Designing a Minibinder for an Alphaproteobacterial Kinase

A lysine stands out at this binding site, a positive charge set near aspartates and a glycine-rich stretch of backbone. It belongs to our target, 4-diphosphocytidyl-2-C-methyl-D-erythritol kinase from Alphaproteobacteria.

The target's sequence: MPEKLTITAPAKVNLTLRITGRREDGYHELESLVAFAGCGDRLELAKASTTRLSVEGSDIVPTDETNLIMRALRALEAHIGKPLVTDICLHKNLPVAGGLGGGSADAAAVLNAVTRLFDLDVSDSARVGIAVDLGADVPACLAPGPCWMTGTGTDVTRLQNLPAADIVLVNPRVGLPTGPVFAALNRHDTPPARPSPPPALSDFGELCDFVTRQGNDLAAPAIEKVPEIGACLVALRDSGAACVGMSGSGASCFGLARVGDGQKIAAAYRKARKDDWCVASCLIGTRDAELAQLYQ

Our first lead, a 76-residue minibinder: MDLKDFFKNIPGLDADEVMQFMLNEIAKQLDDPEVRKEIRELFKEAIEIFKKRPIYRAAYNFLKIYYKKYFGKDDQ

In silico complex, binder last:
């Protein structure tokens, strides 16, 4: 049994996002093509004499019981009925609150890594139950792979295949567009429509066509309040991305490219926008070998 | 910042990270005693609303932990 593990918590990317209506309880329903990138936060976990969370790469991520990582560990301890004493180091590589699911991915990574580190007898359904209690996005991150998300984000249909692609992720490092984005959601008072079926996408061209046609309903209001998001989308296109979009509520954006093209697009982007966060990666979950690379 | 509007309109997507970020920003304002009192009462109200509905369970659990962190000693 390993005494330490290193795991990547992959970025969760909304390649599309449509708001399909608003429920009577006030929650918006959506449909979203979700994919995971081969990049993300990195966690180092070791069995220890004292449980501790430390964070590198951010001054604003808390290290106490309000962090989803600590809540995930405590939920596993409660489920097992004993302490799981762990030293956790988070390398915060993704922009905080950037629309890439970083905190939820970190929590899911902890659930999986602690289970492995301590050789716990925890069923997949028990881990899903814990994940639901932690956050709406956490269950999707337990088995990172392409999915069709509907409802309030709670209905996840795994996709058997998604065309292979490189992805360039960027963030303009400006304020979170929380208030204006939520105000735009408040104006969709139409009762929810029946969800569209999961897409069947056979090749990269179909993927890009679908992403372009569906778009992200949050993007226009986000760009009105934070024009830098629009500038990111233009710079990604000018750098050679085949299609572009905003992920989630922003402010992170993505560009898709054919396999092998991501690095040159990222290099061109960095010349155009020197101060932005920019990472080239690939979509994961299309092959089993890619999923195995999350562990060290 | 209008916490009631936020909690009524949390999208299922990104909500965990956005809620964490927003609540941390609010915590920076708790040095003002009048602001602190107002936020404490708003948290109590939100907690009562969220505990009644299963779809809000993650938000309810998070708000309880956050309340205990910043206001738990006020109740002792």
């Amino acid at each position: 049994m390993p005494e330490k593990l290193t795991i990547t918590a992959p970025a969760k990317v909304n390649l599309t996002l449509r708001i399909t209506g608003r429920r009577e309880d006030g929650y918006h329903e959506l449909e979203s093509l979700v994919a995971f990138a081969g990049c993300g936060d990195r966690l180092e976990l070791a069995k220890a004499s004292t449980t501790r969370l430390s964070v590198e790469g951010s001054d604003i991520v808390p290290t106490d019981e309000t962090n989803l990582i600590m809540r995930a560990l405590r939920a596993l301890e409660a489920h097992i009925g004993k302490p799981l004493v762990t030293d956790i180091c988070l390398h915060k590589n993704l922009p905080v609150a950037g629309g890439l699911g970083g905190g939820s991915a970190d929590a899911a990574a902890v659930l999986n890594a602690v289970t492995r580190l301590f050789d716990l007898d925890v069923s997949d359904s028990a881990r899903v139950g814990i994940a639901v209690d932690l956050g709406a996005d956490v269950p999707a991150c337990l088995a990172p792979g392409p999915c069709w998300m509907t409802g309030t984000g709670t209905d996840v249909t795994r996709l058997q295949n998604l065309p292979a692609a490189d992805i360039v992720l960027v963030n303009p490092r400006v304020g979170l567009p929380t208030g204006p984005v939520f105000a735009a959601l408040n104006r969709h008072d139409t009762p929810p429509a029946r969800p569209s079926p999961p897409p069947a996408l056979s090749d990269f061209g179909e993927l890009c066509d679908f992403v372009t046609r569906q778009g992200n309903d949050l993007a226009a209001p986000a760009i009105e309040k934070v024009p830098e998001i629009g500038a990111c989308l233009v710079a990604l296109r000018d750098s050679g991305a085949a299609c572009v979009g905003m992920s989630g509520s922003g402010a992170s954006c993505f560009g898709l490219a054919r396999v092998g093209d991501g690095q040159k697009i990222a290099a061109a982007y960095r010349k155009a926008r020197k101060d932005d966060w920019c990472v080239a990666s690939c979509l994961i979950g299309t092959r089993d070998a890619e999923l195995a690379q999350l562990y060290q | 910042m209008d916490l009631k509007d936020f909690f009524k309109n949390i999208p299922g997507l990104d909500a965990d990270e956005v809620m964490q970020f927003m609540l941390n920003e609010i915590a920076k304002q708790l040095d003002d005693p009048e602001v602190r009192k107002e936020i404490r009462e708003l948290f109590k109200e939100a907690i009562e609303i969220f505990k009644k509905r299963p779809i809000y369970r993650a938000a309810y659990n998070f708000l309880k932990i956050y309340y205990k962190k910043y206001f738990g000693k006020d109740d002792q």

Every structure and outcome here comes from computation, and none from experiment. Each candidate is built from the current lead and compared with it, and all mutations are in the binder.

1. Briefly, what do A15P, I55E and I65Y do to binding? They are predicted to impair it, so the lead stays. In the lead, loop residue I55 rests against the target's Y27 and T152, and I65, in helix 4, against its T66 and R71. The candidate cannot be placed reliably, so we can only infer a cause: proline may disturb helix 2, or a new charge or bulky ring may spoil that packing.

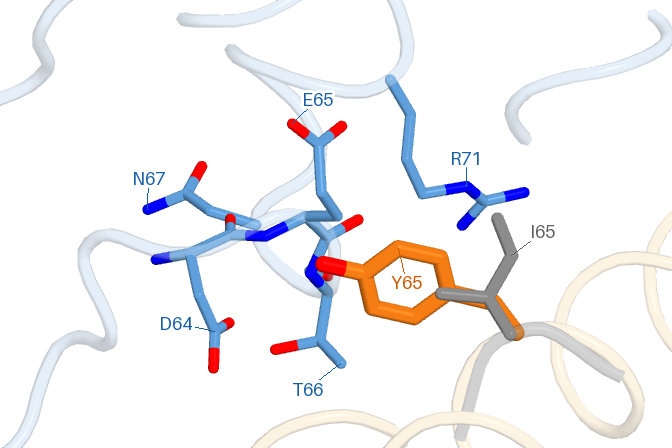
I65Y laid onto the lead's pose near target T66 and R71, with the old side chain gray, the new one orange and target residues blue. Throughout, dashed lines are the polar contacts of just the one model drawn; the text counts only contacts that most of the models share.

2. How should we rate F6S, D14S and I65E: helpful, harmful or neutral? Very harmful to predicted binding, and none is kept. The lead's F6 lies against target F182, its D14 hydrogen-bonds to the backbone of target S249, and its I65 meets target T66 and R71. Stripping away hydrophobic surface may be costly, but the candidate's pose is uncertain and no single mutation can be blamed.

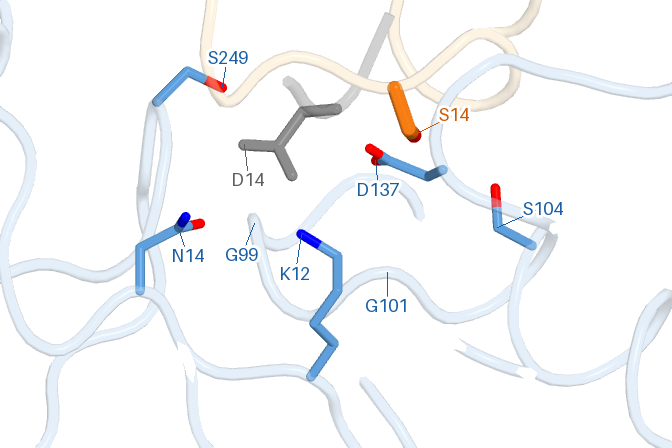
D14S among target G99, S104, D137 and S249.

3. Should the combination of V18D, F21L and I49Y be avoided? No, it boosts predicted binding and gives us a new lead. In helix 2, position 18 leaves target F182 for P177 and T178, where aspartate accepts hydrogen bonds that valine cannot. L21 keeps contact with target A97 and exchanges L176 for I60. Position 49, in helix 3, has no lasting contact before or after. The new bonds plausibly help, though the mutations arrive together.

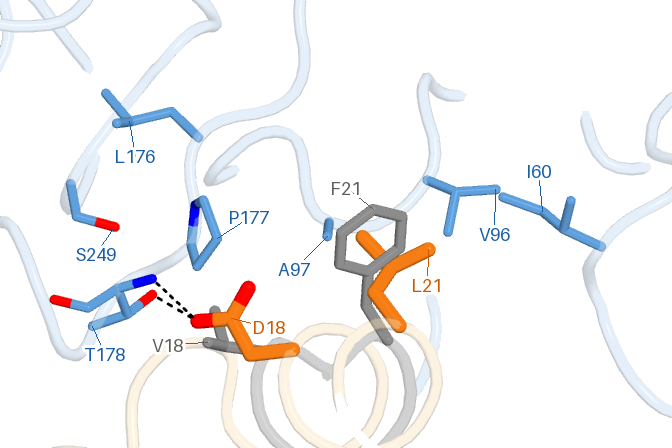
V18D and F21L beside target I60, A97, P177 and T178.

4. Might you tell me whether D16F, L21W and Y56W make a weaker binder? Yes, a weaker one in the model, so we drop them. F16 still touches target L68 and reaches L134 and G135, but W21 abandons target I60 and A97 for P177. W56 stays against target Y27 while losing the tyrosine's hydrogen bond to the D25 backbone. The larger rings may displace more than they contribute.

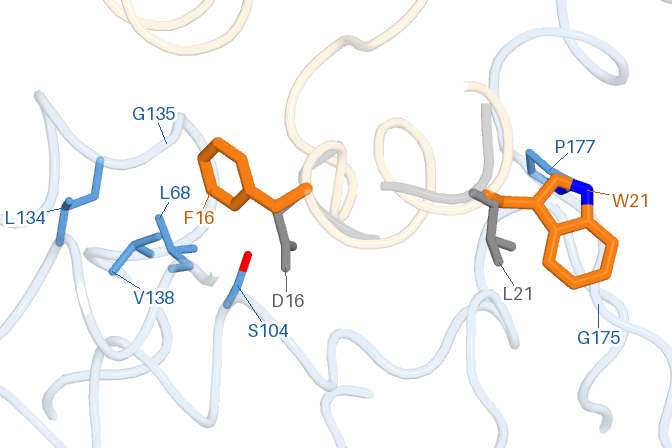
D16F and L21W near target L68, L134, G135 and P177.

5. Does the candidate with E17H, R57Y and I65W bind less well than the current lead? Yes, far less well by prediction, and it is set aside. The lead's E17, in helix 2, forms a salt bridge with target K92, while its R57, in helix 4, pairs with target D133. Removing those charges is a likely cause, but without a trustworthy pose we cannot say what the replacements touch.

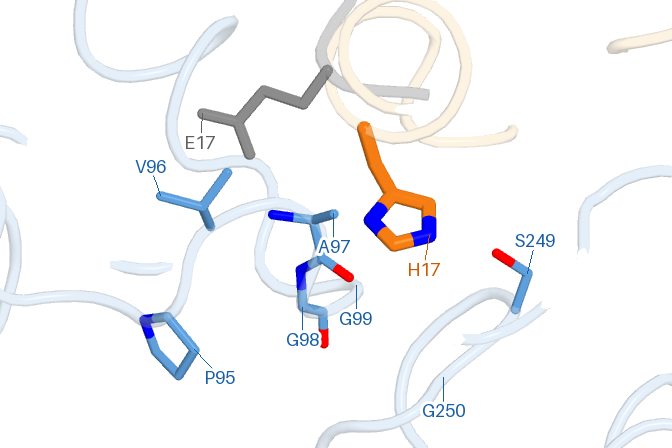
E17H beside target V96, A97, G98 and G99.

6. In short, what does E17D alone do to binding? It impairs it in the model, so E17 stays. Glutamate reaches target K92 and hydrogen-bonds to the backbone of A97 and G103. Aspartate retains the G103 bond but loses the A97 bond and the salt bridge. Since the charge is unchanged and the side chain is one carbon shorter, reach appears to matter.

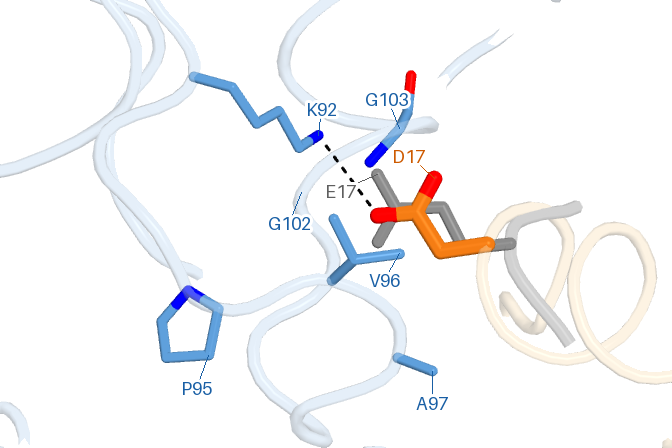
E17D with target K92, A97 and G103.

7. Do N9F, L13F and Y56E help, hurt or make no difference? They are computed to be about neutral, and the lead stands. In the first loop, F13 settles against target L17, T178, F182 and L218, whereas leucine only grazes the surface. However, F9 gives up a hydrogen bond to target R22, and farther along, E56 swaps one to target D25 for one to Y27. Gains and losses may cancel.

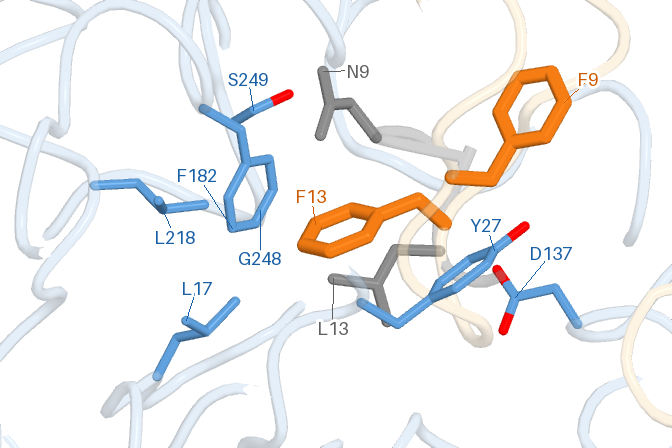
L13F and N9F among target L17, Y27, F182 and L218.

8. Is E17V a mutation to avoid? Yes, predicted binding drops sharply, and we keep glutamate. Valine still touches target A97, but its nonpolar side chain can neither pair with K92 nor accept hydrogen bonds from the target's backbone. Aspartate preserves part of that polar network, which may explain why it costs less.

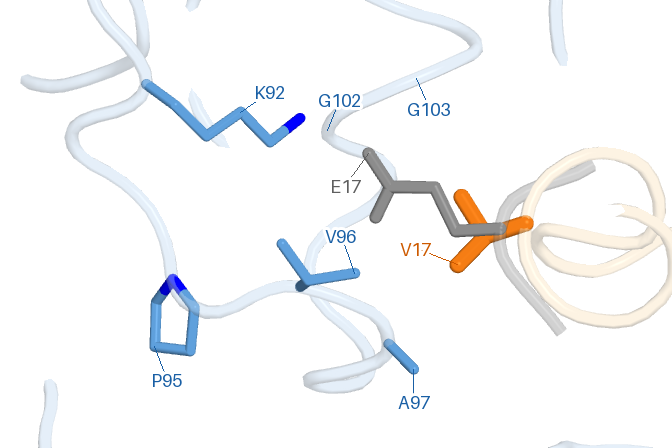
E17V with target K92, V96, A97 and G103.

9. Could you say whether N9H weakens the binder? It does not; predicted binding is roughly equivalent, so N9 remains. The asparagine hydrogen-bonds to target R22, whereas histidine leans on target F182. This loop position seems able to trade one kind of contact for another at little cost.

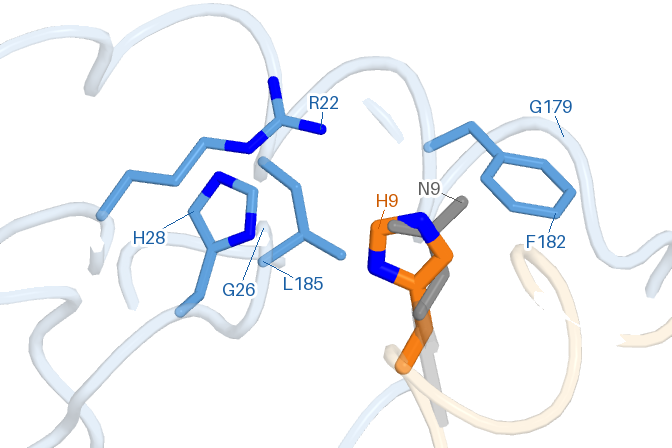
N9H near target R22 and F182.

10. Does the F62T candidate hold the target less well than the current lead? No, it is predicted to bind better, and it takes the lead. The phenylalanine in helix 4 merely brushes target T66 and R71, while threonine's hydroxyl makes a hydrogen bond to R71. Here a lone mutation earns the credit, probably because a small polar group suits that arginine better than a poorly seated ring.

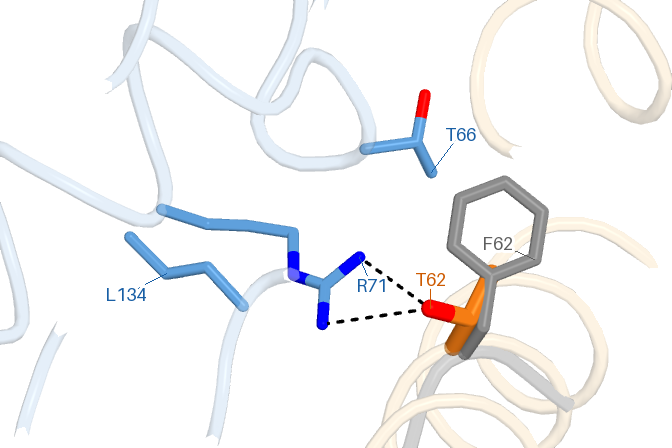
F62T beside target T66, R71 and L134.

11. Briefly, how do F6N, D16V and K69L affect binding? They lower it in the prediction and are discarded. K69, in helix 4, forms a salt bridge with target D64 and lies against T66; leucine scarcely reaches either. Position 16 touches target L68 either way, and position 6 has little contact to lose. The missing charge pair is the natural suspect, although it is not tested alone.

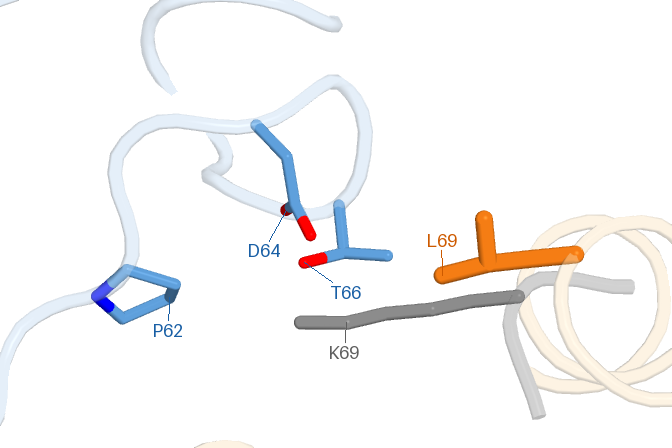
K69L near target P62, D64 and T66.

12. How would you rate G12V, L13D and L21Y: helpful, harmful or neutral? Very helpful to predicted binding, and this becomes the current lead. G12's backbone bond to target K12 gives way to valine packing against target Y27 and T152. Position 13 leaves target T178, and the binder's loop now bonds backbone to backbone with A136 and D137, despite the like charges of binder D13 and target D137. Y21 keeps most of leucine's packing and adds a hydrogen bond to the target's G175 backbone. The loop, the tyrosine or both could account for the gain.

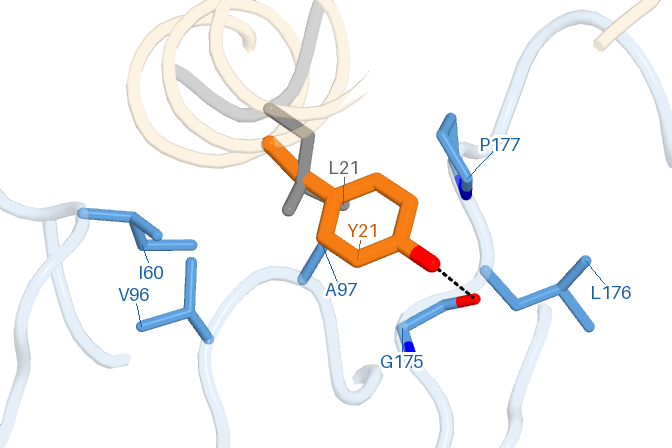
L21Y among target I60, A97, G175 and P177.

13. Should we steer clear of N9G, I10V and F50Y together? Yes, modelled binding drops, and the lead is unchanged. N9 now rests on target G179 and F182, packing that glycine largely loses. V10 packs against target Y27, where I10 makes a backbone hydrogen bond, and either ring at position 50 touches that same tyrosine. Binder D5 also loses its salt bridge to target R187, and V12 its backbone bond to target A136, perhaps because the loop loosens.

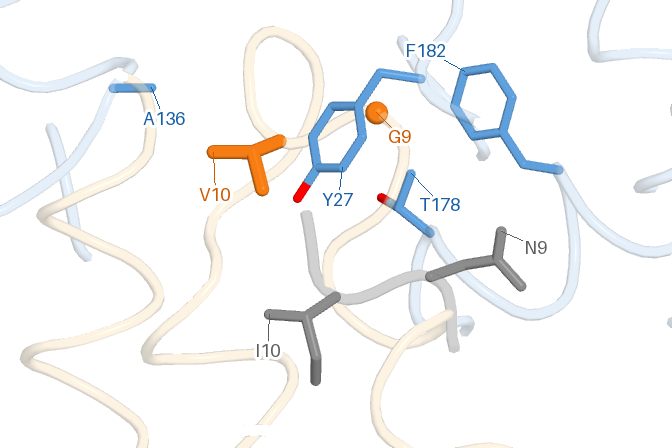
N9G and I10V near target Y27, A136, T178 and F182, with the old binder laid onto the new pose.

14. I wonder, do E17L, Y21W and Y66F make this a weaker binder? Yes, a far weaker one by prediction, so none is retained. L17 has no stable contact in place of glutamate's network around target K92. W21 still meets target A97 and P177 but loses I60 and the G175 hydrogen bond, while position 66 stays on target T66. The whole binder also shifts. Losing glutamate probably contributes, given the single mutations at that position.

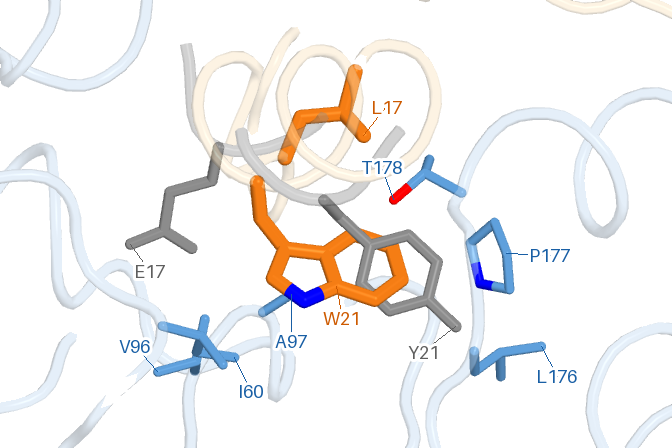
E17L and Y21W near target I60, A97 and P177, with the old binder laid onto the new pose.

The best design overall is candidate 12, which carries G12V, L13D, V18D, F21Y (by way of leucine), I49Y and F62T. It is predicted to bind far better than the start, and its interface is modelled with confidence.

Its sequence: MDLKDFFKNIPVDDADEDMQYMLNEIAKQLDDPEVRKEIRELFKEAIEYFKKRPIYRAAYNTLKIYYKKYFGKDDQ

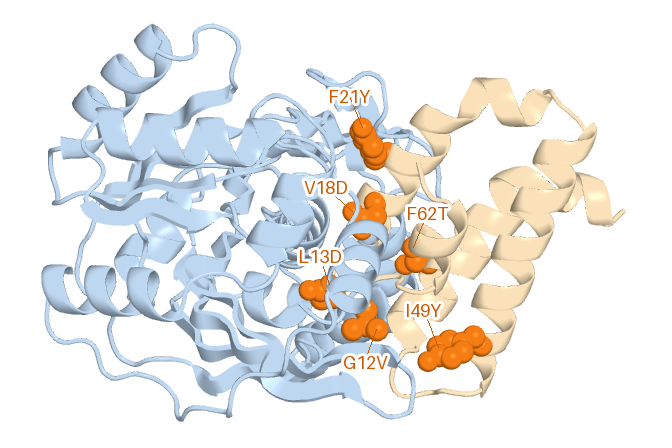
The whole final complex, with the target pale blue, the binder pale orange and side chains that differ from the start as orange spheres.

So what does this target want from a binder? The predictions most clearly favor glutamate at binder position 17, long enough to reach target K92 and the nearby backbone, and a small hydrogen-bonding threonine at 62, facing target R71. Both preferences rest on single mutations.

From grouped mutations, and so less certainly, they favor aspartate at 18 to bond with target T178, tyrosine at 21 to combine packing with a bond to target G175, and valine and aspartate at 12 and 13, along the target's A136 and D137. They also support keeping binder R57 and K69 opposite target D133 and D64, and isoleucine at 65 against target T66 and R71.

The predictions argue against shortening E17 or removing its charge. More tentatively, they disfavor tryptophan at 21, glycine at 9, and an aromatic or acidic residue at 65. Extra bulk alone brings no dependable predicted gain; the favored side chains tend to pair their packing with a well-placed polar group.